The target is a bacterial GDP-mannose mannosyl hydrolase, an enzyme that cleaves the sugar from GDP-mannose. The site considered here brings together a strand and loop near the N-terminus, neighbouring strands, and a helix near the C-terminus with the loops around it. The binder is a nanobody (VHH) with three variable loops, CDR1, CDR2 and CDR3.

Target sequence: MAVVTGVGVIIVNPQGEILLGKRCGRHAPFWSIPGGHLDAGETFEQCAQREIAEETGLLIDAPRFVGVSNNLQTWRAEGKHTVSVCLQVAHPGGQAELKEPDKCAEWRWCSPEHLPEPHFEASRTAIRLWLSGQAYLPNA

Starting nanobody: QLQLVESGGGLVQAGGSMRLSCAASGTIRHYSMGWHRQAPGKQRELVAKIRFGFTNYDDSVKGRFTISRDNTKNTVYLQMNSLKVEDTAVYYCAAAPLADADFEYWGQGTQVTVSS

Computed backbone of the complex, before any changes:
């Protein structure tokens, strides 16, 4: 099994809330930050811009690095091993659309200190990095 | 759009204490907030930074200065103890909207003068 690179994006509004999606399908009913897999030849920023536009219709600009997570919980639970590059960006304005309703049931602005549950562990780790300013948290 | 106003500066004797306040015009919960200082003839330098519950200090002030904030009042504080003459500077409150971003919003500054 290949280890796959993902990109997760923390989109923050002027009130300090972050955009979270409630998943359909494979990860239902888990909440997570938006994002997806890095395609061959993309920068992390290009991946973030593409995935956010595809999932929400939002056009983000100049996302900035937060940190990296080694997502072993999904490996143990599902046999899928990803490494996530976590980025952050200010909300560009507009409303997030359900552009992929087979993958996401709802977009919600949430306090990063009071996450909706159940929450996807890779997403929880990304948010912890963002809150703390640390680039990496070792696995237990 | 975010406006910052410092207060609490003035004259203090060496060994004394002083508390600076920085009032923000809007929510600061998700900002990195910092205090910088600029002494005459020197470059502006970061003194202390706070992001959520995490703080960082310049080595010259560790153990003497404490940065804190009250998100309900949108106010940041710098408690300065055991003041030295070399702490004399204009102190600026600053805000960065994202983690590891450059400080984008700046106050006008407040003078702190430490006399012997």
């Amino acid at each position: 099994m290949a280890v796959v690179t993902g990109v997760g994006v923390i989109i923050v509004n002027p009130q300090g809330e972050i955009l979270l999606g409630k998943r359909c399908g494979r990860h239902a009913p888990f909440w997570s930050i938006p994002g997806g897999h890095l395609d061959a030849g993309e920068t992390f920023e290009q991946c973030a811009q593409r995935e956010i536009a595809e999932e929400t219709g939002l056009l983000i600009d100049a996302p900035r690095f937060v940190g990296v997570s080694n997502n072993l919980q999904t490996w143990r639970a599902e046999g899928k091993h990803t490494v996530s590059v976590c980025l952050q960006v200010a909300h560009p304005g507009g409303q997030a659309e359900l552009k992929e309703p087979d993958k996401c049931a709802e977009w919600r602005w949430c306090s990063p200190e009071h996450l909706p549950e159940p929450h996807f562990e890779a997403s929880r780790t990304a948010i912890r990095l963002w809150l703390s300013g640390q680039a990496y948290l070792p696995n237990a | 759009q975010l406006q910052l106003v410092e207060s609490g500066g003035g004259l203090v004797q060496a060994g004394g204490s002083m508390r600076l306040s920085c009032a923000a015009s809007g929510t600061i919960r998700h900002y990195s907030m910092g205090w910088h200082r600029q002494a005459p003839g020197k470059q502006r330098e970061l003194v202390a930074k706070i992001r959520f519950g995490f703080t960082n200090y310049d080595d010259s002030v560790k153990g003497r200065f404490t940065i804190s904030r009250d998100n309900t009042k949108n106010t940041v504080y710098l408690q300065m103890n055991s003041l030295k003459v070399e702490d004399t500077a204009v102190y600026y409150c600053a805000a960065a909207p994202l983690a590891d971003a450059d400080f984008e919003y700046w106050g006008q500054g407040t003078q702190v003068t430490v006399s012997s």

Residues are numbered sequentially along each chain, not by an antibody scheme. All structures and outcomes described here come from computation, and none is measured in the laboratory. Each variant is made from the current lead and compared with it. The starting nanobody, which is the first lead, cannot be placed reliably on the target.

R51H, in CDR2, gives a poorer predicted binder than the starting nanobody. A long, positively charged side chain gives way to a shorter and mostly neutral ring. Neither design has a dependable position on the target, so the decline cannot be traced to a particular contact.

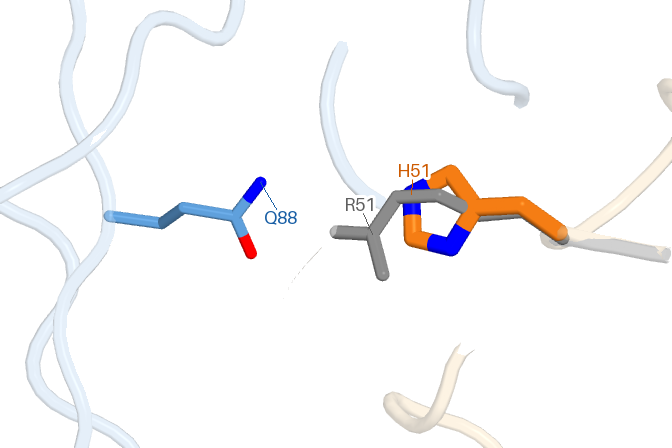
R51H near target Gln88, with the old binder laid onto the new pose; the old side chain is gray, the new one orange and target residues blue. Dashes in these pictures mark polar contacts in a single prediction; some don't hold up in repeat predictions, and the text doesn't count them.

R51W, at the same CDR2 position, is disfavored by the calculation. Tryptophan offers a broad aromatic surface in place of the charge and flexibility of arginine. The binding mode is uncertain before and after the replacement, and the result says only that a large ring here does not help.

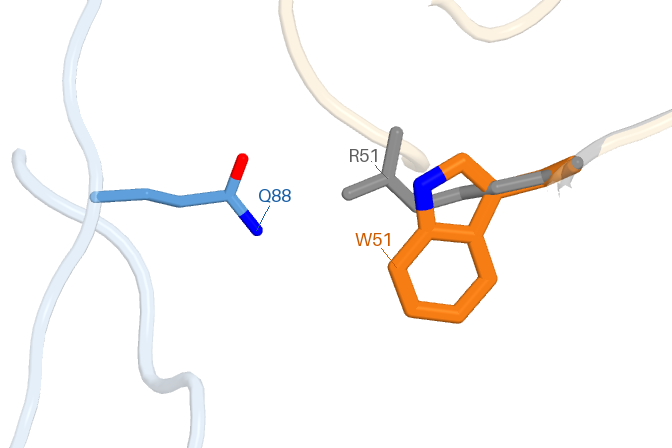
R51W and target Gln88, with the old binder superposed on the new pose.

With R51Y, predicted affinity is lower than that of the current lead. Tyrosine combines a ring with a hydroxyl able to form hydrogen bonds, but the nanobody still has no well-defined placement from which to read contacts. None of the three aromatic side chains matches arginine, and binder Arg51 stays.

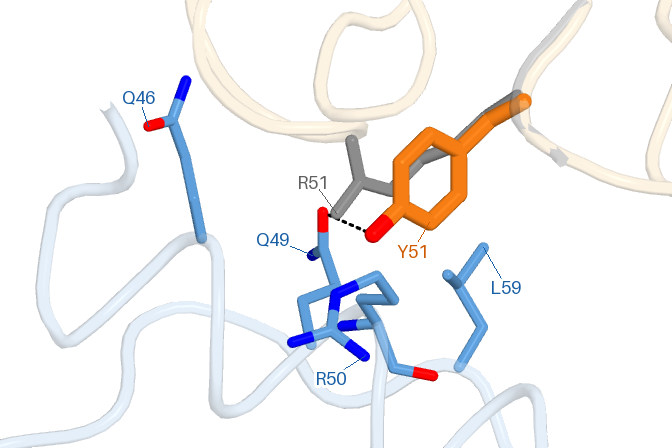
R51Y with target Gln46, Gln49, Arg50 and Leu59, the old binder being laid onto the new pose.

F52H, one residue further along CDR2, is expected to make a weaker binder. Histidine keeps a flat ring but is smaller and more polar than phenylalanine. A loss of hydrophobic surface is a possible cause, although neither complex is modelled with enough confidence to show it. Binder Phe52 is retained.

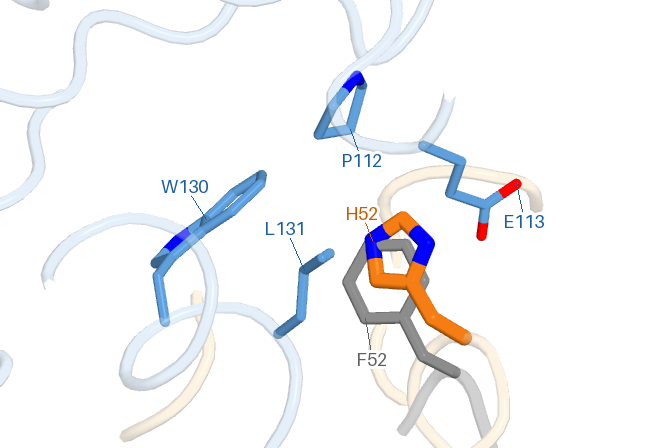
F52H with target Pro112, Glu113, Trp130 and Leu131.

H30Y, in CDR1, yields a better predicted binder and becomes the current lead. Whereas the histidine design has no reliable placement, the variant adopts a defined one, in which binder Tyr30 rests against Gln15 in the loop near the target's N-terminus. The larger ring may provide a face along which the glutamine side chain can lie, helping to settle the nanobody on this surface.

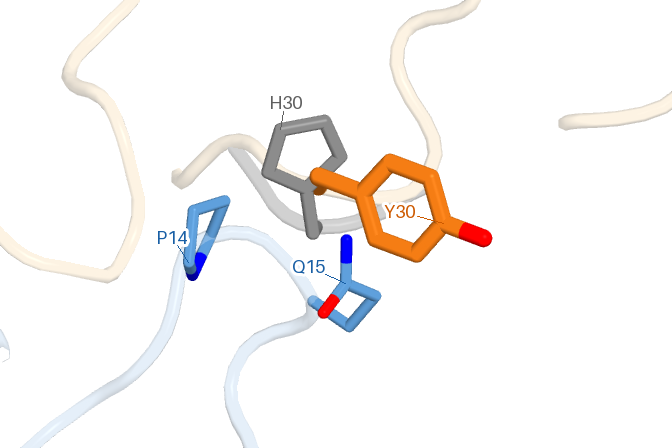
H30Y beside target Pro14 and Gln15, with the old binder laid onto the new pose.

Y30I, in CDR1 of this new lead, lowers predicted affinity sharply. Tyrosine lies against target Gln15, but with isoleucine the position of the whole nanobody becomes uncertain. Isoleucine is shorter, branches close to the backbone and has no polar group, so it is probably a poor partner for a glutamine. Binder Tyr30 is kept.

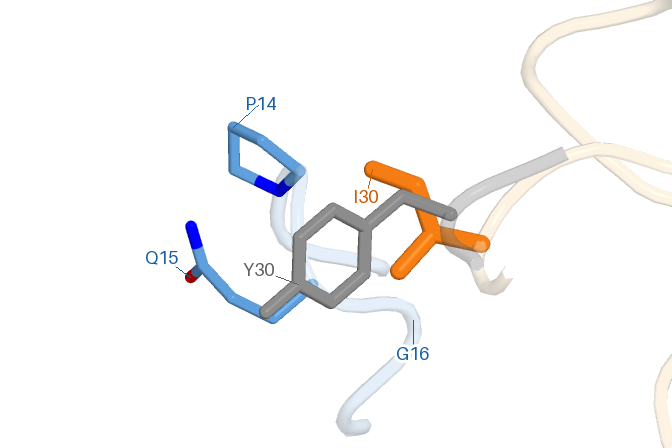
Y30I with target Pro14, Gln15 and Gly16, the variant being laid onto the earlier design's pose.

A101Y, in CDR3, leaves predicted affinity essentially unchanged. Binder Ala101 contacts Arg64 on a target strand, and the much larger tyrosine contacts the same residue. The position evidently has room for a ring, but the extra surface gains no new partner. The current lead keeps alanine.

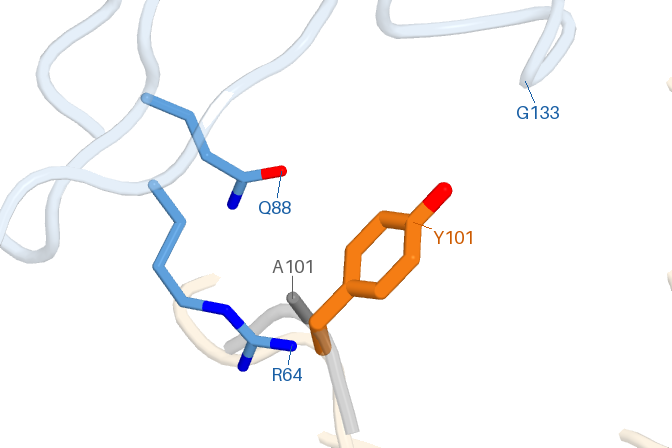
A101Y with target Arg64, Gln88 and Gly133.

Y30L, back in CDR1, is strongly disfavored by the calculation. The defined pose in which tyrosine meets target Gln15 gives way to an unreliable one. Leucine branches further from the backbone than isoleucine, so the position of the branch is unlikely to be the problem. Taken with histidine, the two results suggest a need for a large, flat side chain, though they do not separate the role of the tyrosine ring from that of its hydroxyl.

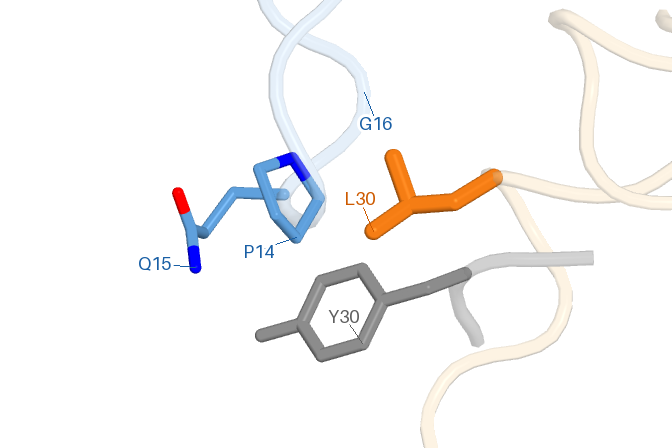
Y30L beside target Pro14, Gln15 and Gly16.

R51E, in CDR2, produces a far poorer predicted binder. In the current lead, binder Arg51 lies against target Trp130 and forms a hydrogen bond to its backbone, while the glutamate variant cannot be placed with confidence. Trp130 sits near the end of a helix, where exposed carbonyl oxygens generally suit a positively charged donor. Glutamate is shorter, negative and unable to donate such a bond, which plausibly explains the loss.

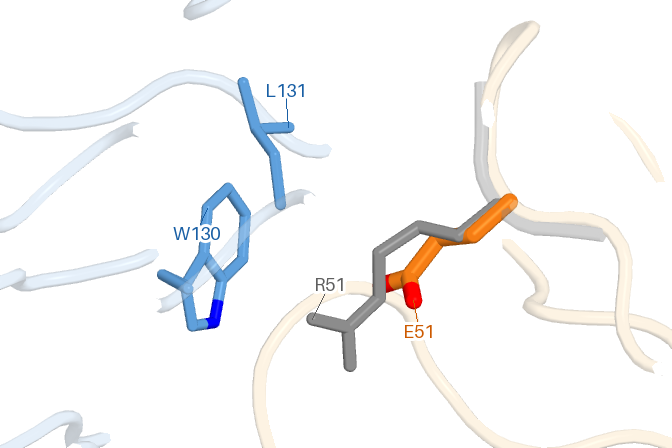
R51E with target Trp130 and Leu131, the variant being superposed on the earlier design's pose.

M33L, at the end of CDR1, is favored by the calculation and is carried forward with Tyr30. Neither methionine nor leucine makes a persistent contact with the target, so the interface does not explain the gain. The less flexible leucine may improve packing within the nanobody and steady its loops, but this is conjecture.

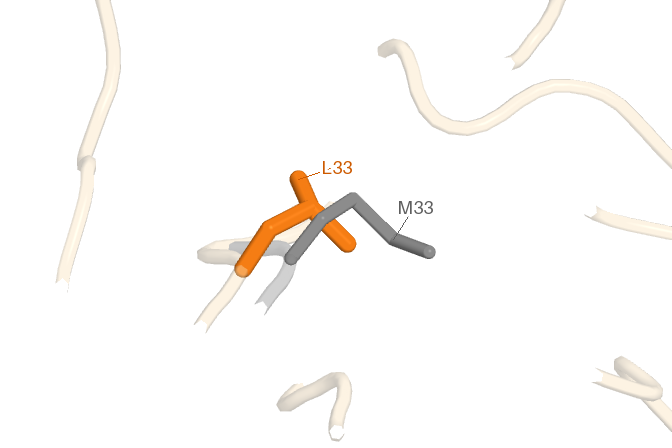
M33L, with no target residue close enough to be drawn.

L98M, in CDR3, is expected to give a much weaker binder. Both side chains sit against target Gly16, but elsewhere the hydrogen bond from binder Asn56 to the backbone of target Ser132 disappears. Because glycine has no side chain, a residue resting on it must fit closely against the main chain. Branched leucine may do so in a way that also holds CDR2 in register, whereas linear methionine may let the nanobody shift. Binder Leu98 remains.

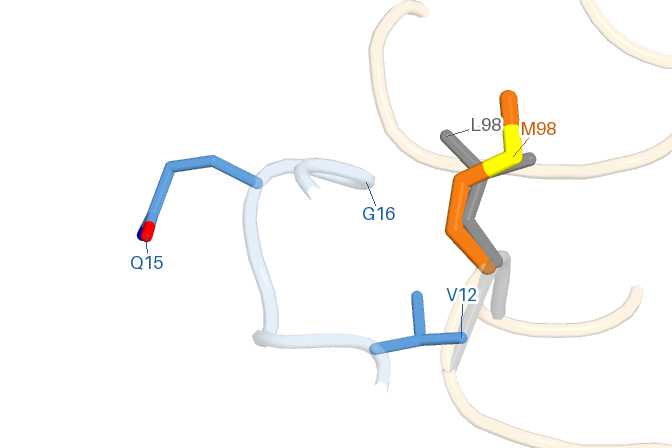
L98M with target Val12, Gln15 and Gly16.

With G53S, in CDR2, predicted affinity is higher, and the variant becomes the current lead. Glycine only grazes target Glu113, whereas serine forms hydrogen bonds to it through both backbone and side chain. A small hydroxyl next to a backbone amide is well suited to a carboxylate. Serine also restricts the backbone more than glycine does, which may help to order the loop.

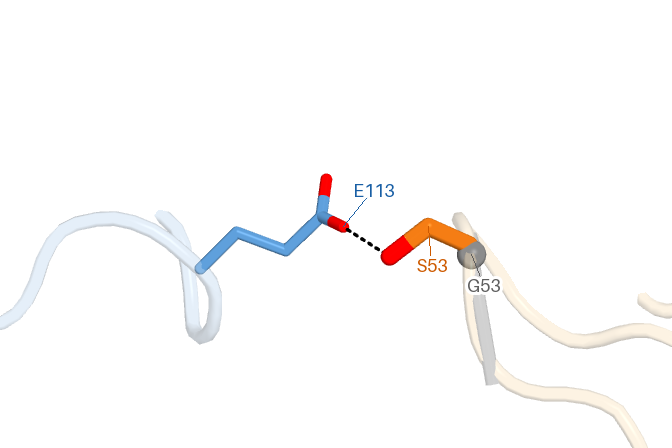
G53S beside target Glu113.

F52V, at the adjacent CDR2 position, makes a far poorer predicted binder. Binder Phe52 nestles among target Gly16, Pro112, Glu113, Trp130 and Leu131, bridging segments that are distant in sequence. With valine, no dependable binding mode remains. Valine is probably too short to span this largely nonpolar patch, and the earlier histidine result is consistent with a need for both size and hydrophobicity.

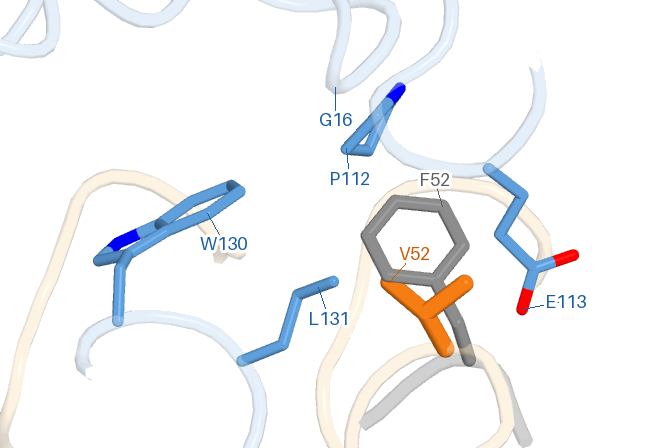
F52V with target Gly16, Pro112, Glu113, Trp130 and Leu131.

F54Y, also in CDR2, is neither favored nor disfavored to any clear extent. Phenylalanine contacts target Arg128 and Leu131, while tyrosine contacts Leu131 and Ser132. The ring thus exchanges one neighbour on the helix for another and keeps the leucine, which may be the contact that matters. The added hydroxyl brings no evident benefit, and binder Phe54 is retained.

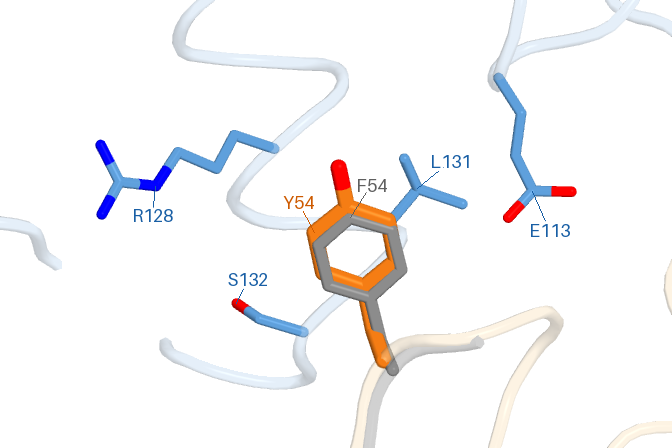
F54Y with target Glu113, Arg128, Leu131 and Ser132.

For R51I, in CDR2, predicted affinity is much lower. Isoleucine still lies against target Trp130 and Leu131, as arginine does in the current lead, but the hydrogen bond to the Trp130 backbone is gone. Binder Phe52 also loses its contact with Trp130. Nonpolar contact alone therefore appears insufficient at position 51. Histidine, tryptophan and tyrosine can donate hydrogen bonds yet are disfavored in the starting background, so the advantage of arginine probably lies in combining a donor with long reach and positive charge.

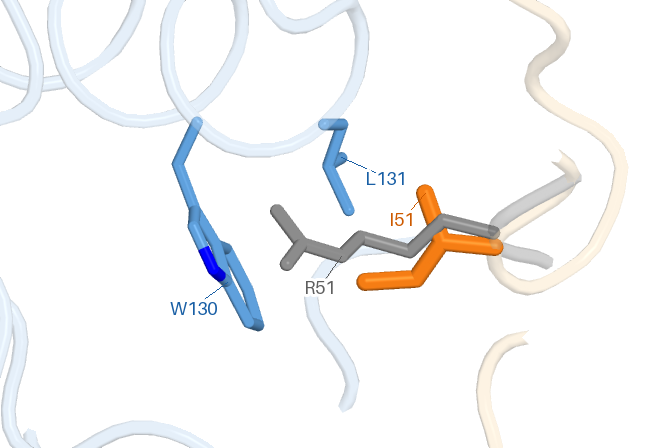
R51I beside target Trp130 and Leu131.

T55P, in CDR2, is expected to give a stronger binder and is adopted. Threonine has no lasting contact with the target, and proline only brushes target Ser132, which hardly accounts for the improvement. Proline constrains the backbone, and it may favor a loop shape that presents the flanking binder residues Phe54 and Asn56 to the target helix.

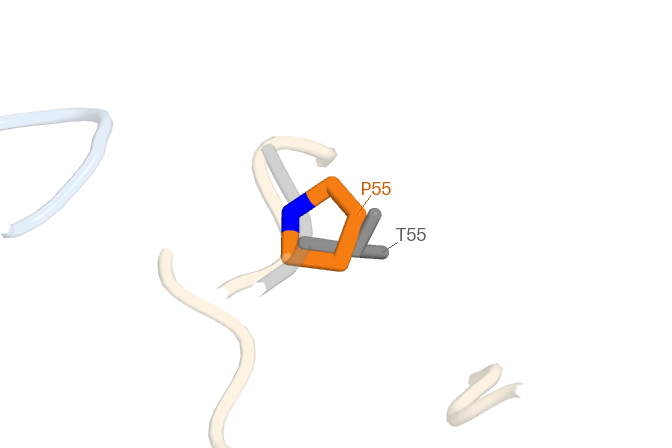
T55P, with no target residue near enough to be shown.

The best design of the series is H30Y/M33L/G53S/T55P. It is a far better predicted binder than the starting nanobody, and its interface is modelled with confidence.

Final sequence: QLQLVESGGGLVQAGGSMRLSCAASGTIRYYSLGWHRQAPGKQRELVAKIRFSFPNYDDSVKGRFTISRDNTKNTVYLQMNSLKVEDTAVYYCAAAPLADADFEYWGQGTQVTVSS

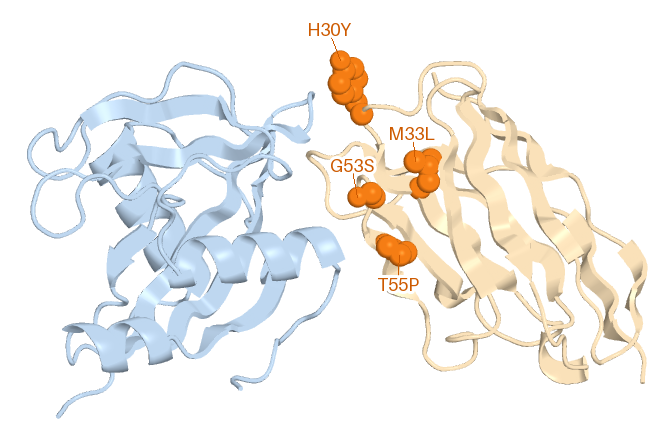
The whole final complex, with the target in pale blue, the binder in pale orange and the side chains that differ from the start as orange spheres.

The predictions favor a binder whose CDR2 engages the end of the target helix through both packing and hydrogen bonds to the backbone. Binder position 51 calls for arginine, which lies along target Trp130 and bonds to its main chain. Position 52 calls for a hydrophobic ring to fill the patch formed by target Gly16, Pro112, Glu113, Trp130 and Leu131. At position 54, either phenylalanine or tyrosine can cover target Leu131, and binder Asn56, which is not varied, adds a hydrogen bond to the backbone of target Ser132.

On the target's N-terminal loop, the calculation favors binder Tyr30 against Gln15 and binder Leu98 against Gly16. CDR3 also reaches the strands, where binder Ala99 contacts target Val12 and Ala90, and binder Ala101 and Asp102 meet target Arg64, the aspartate through a salt bridge. Position 101 accepts tyrosine without gain, while positions 99 and 102 are untested.

Supporting positions in the binder favor Leu33, Ser53 and Pro55, possibly through their effects on loop shape. Ser53 bonds to target Glu113 when introduced, although that interaction is not among the main contacts of the final model. The replacements to avoid, according to the predictions, are histidine or branched aliphatic residues at position 30, aromatic, acidic or purely nonpolar residues at 51, smaller or more polar residues at 52, and methionine at 98.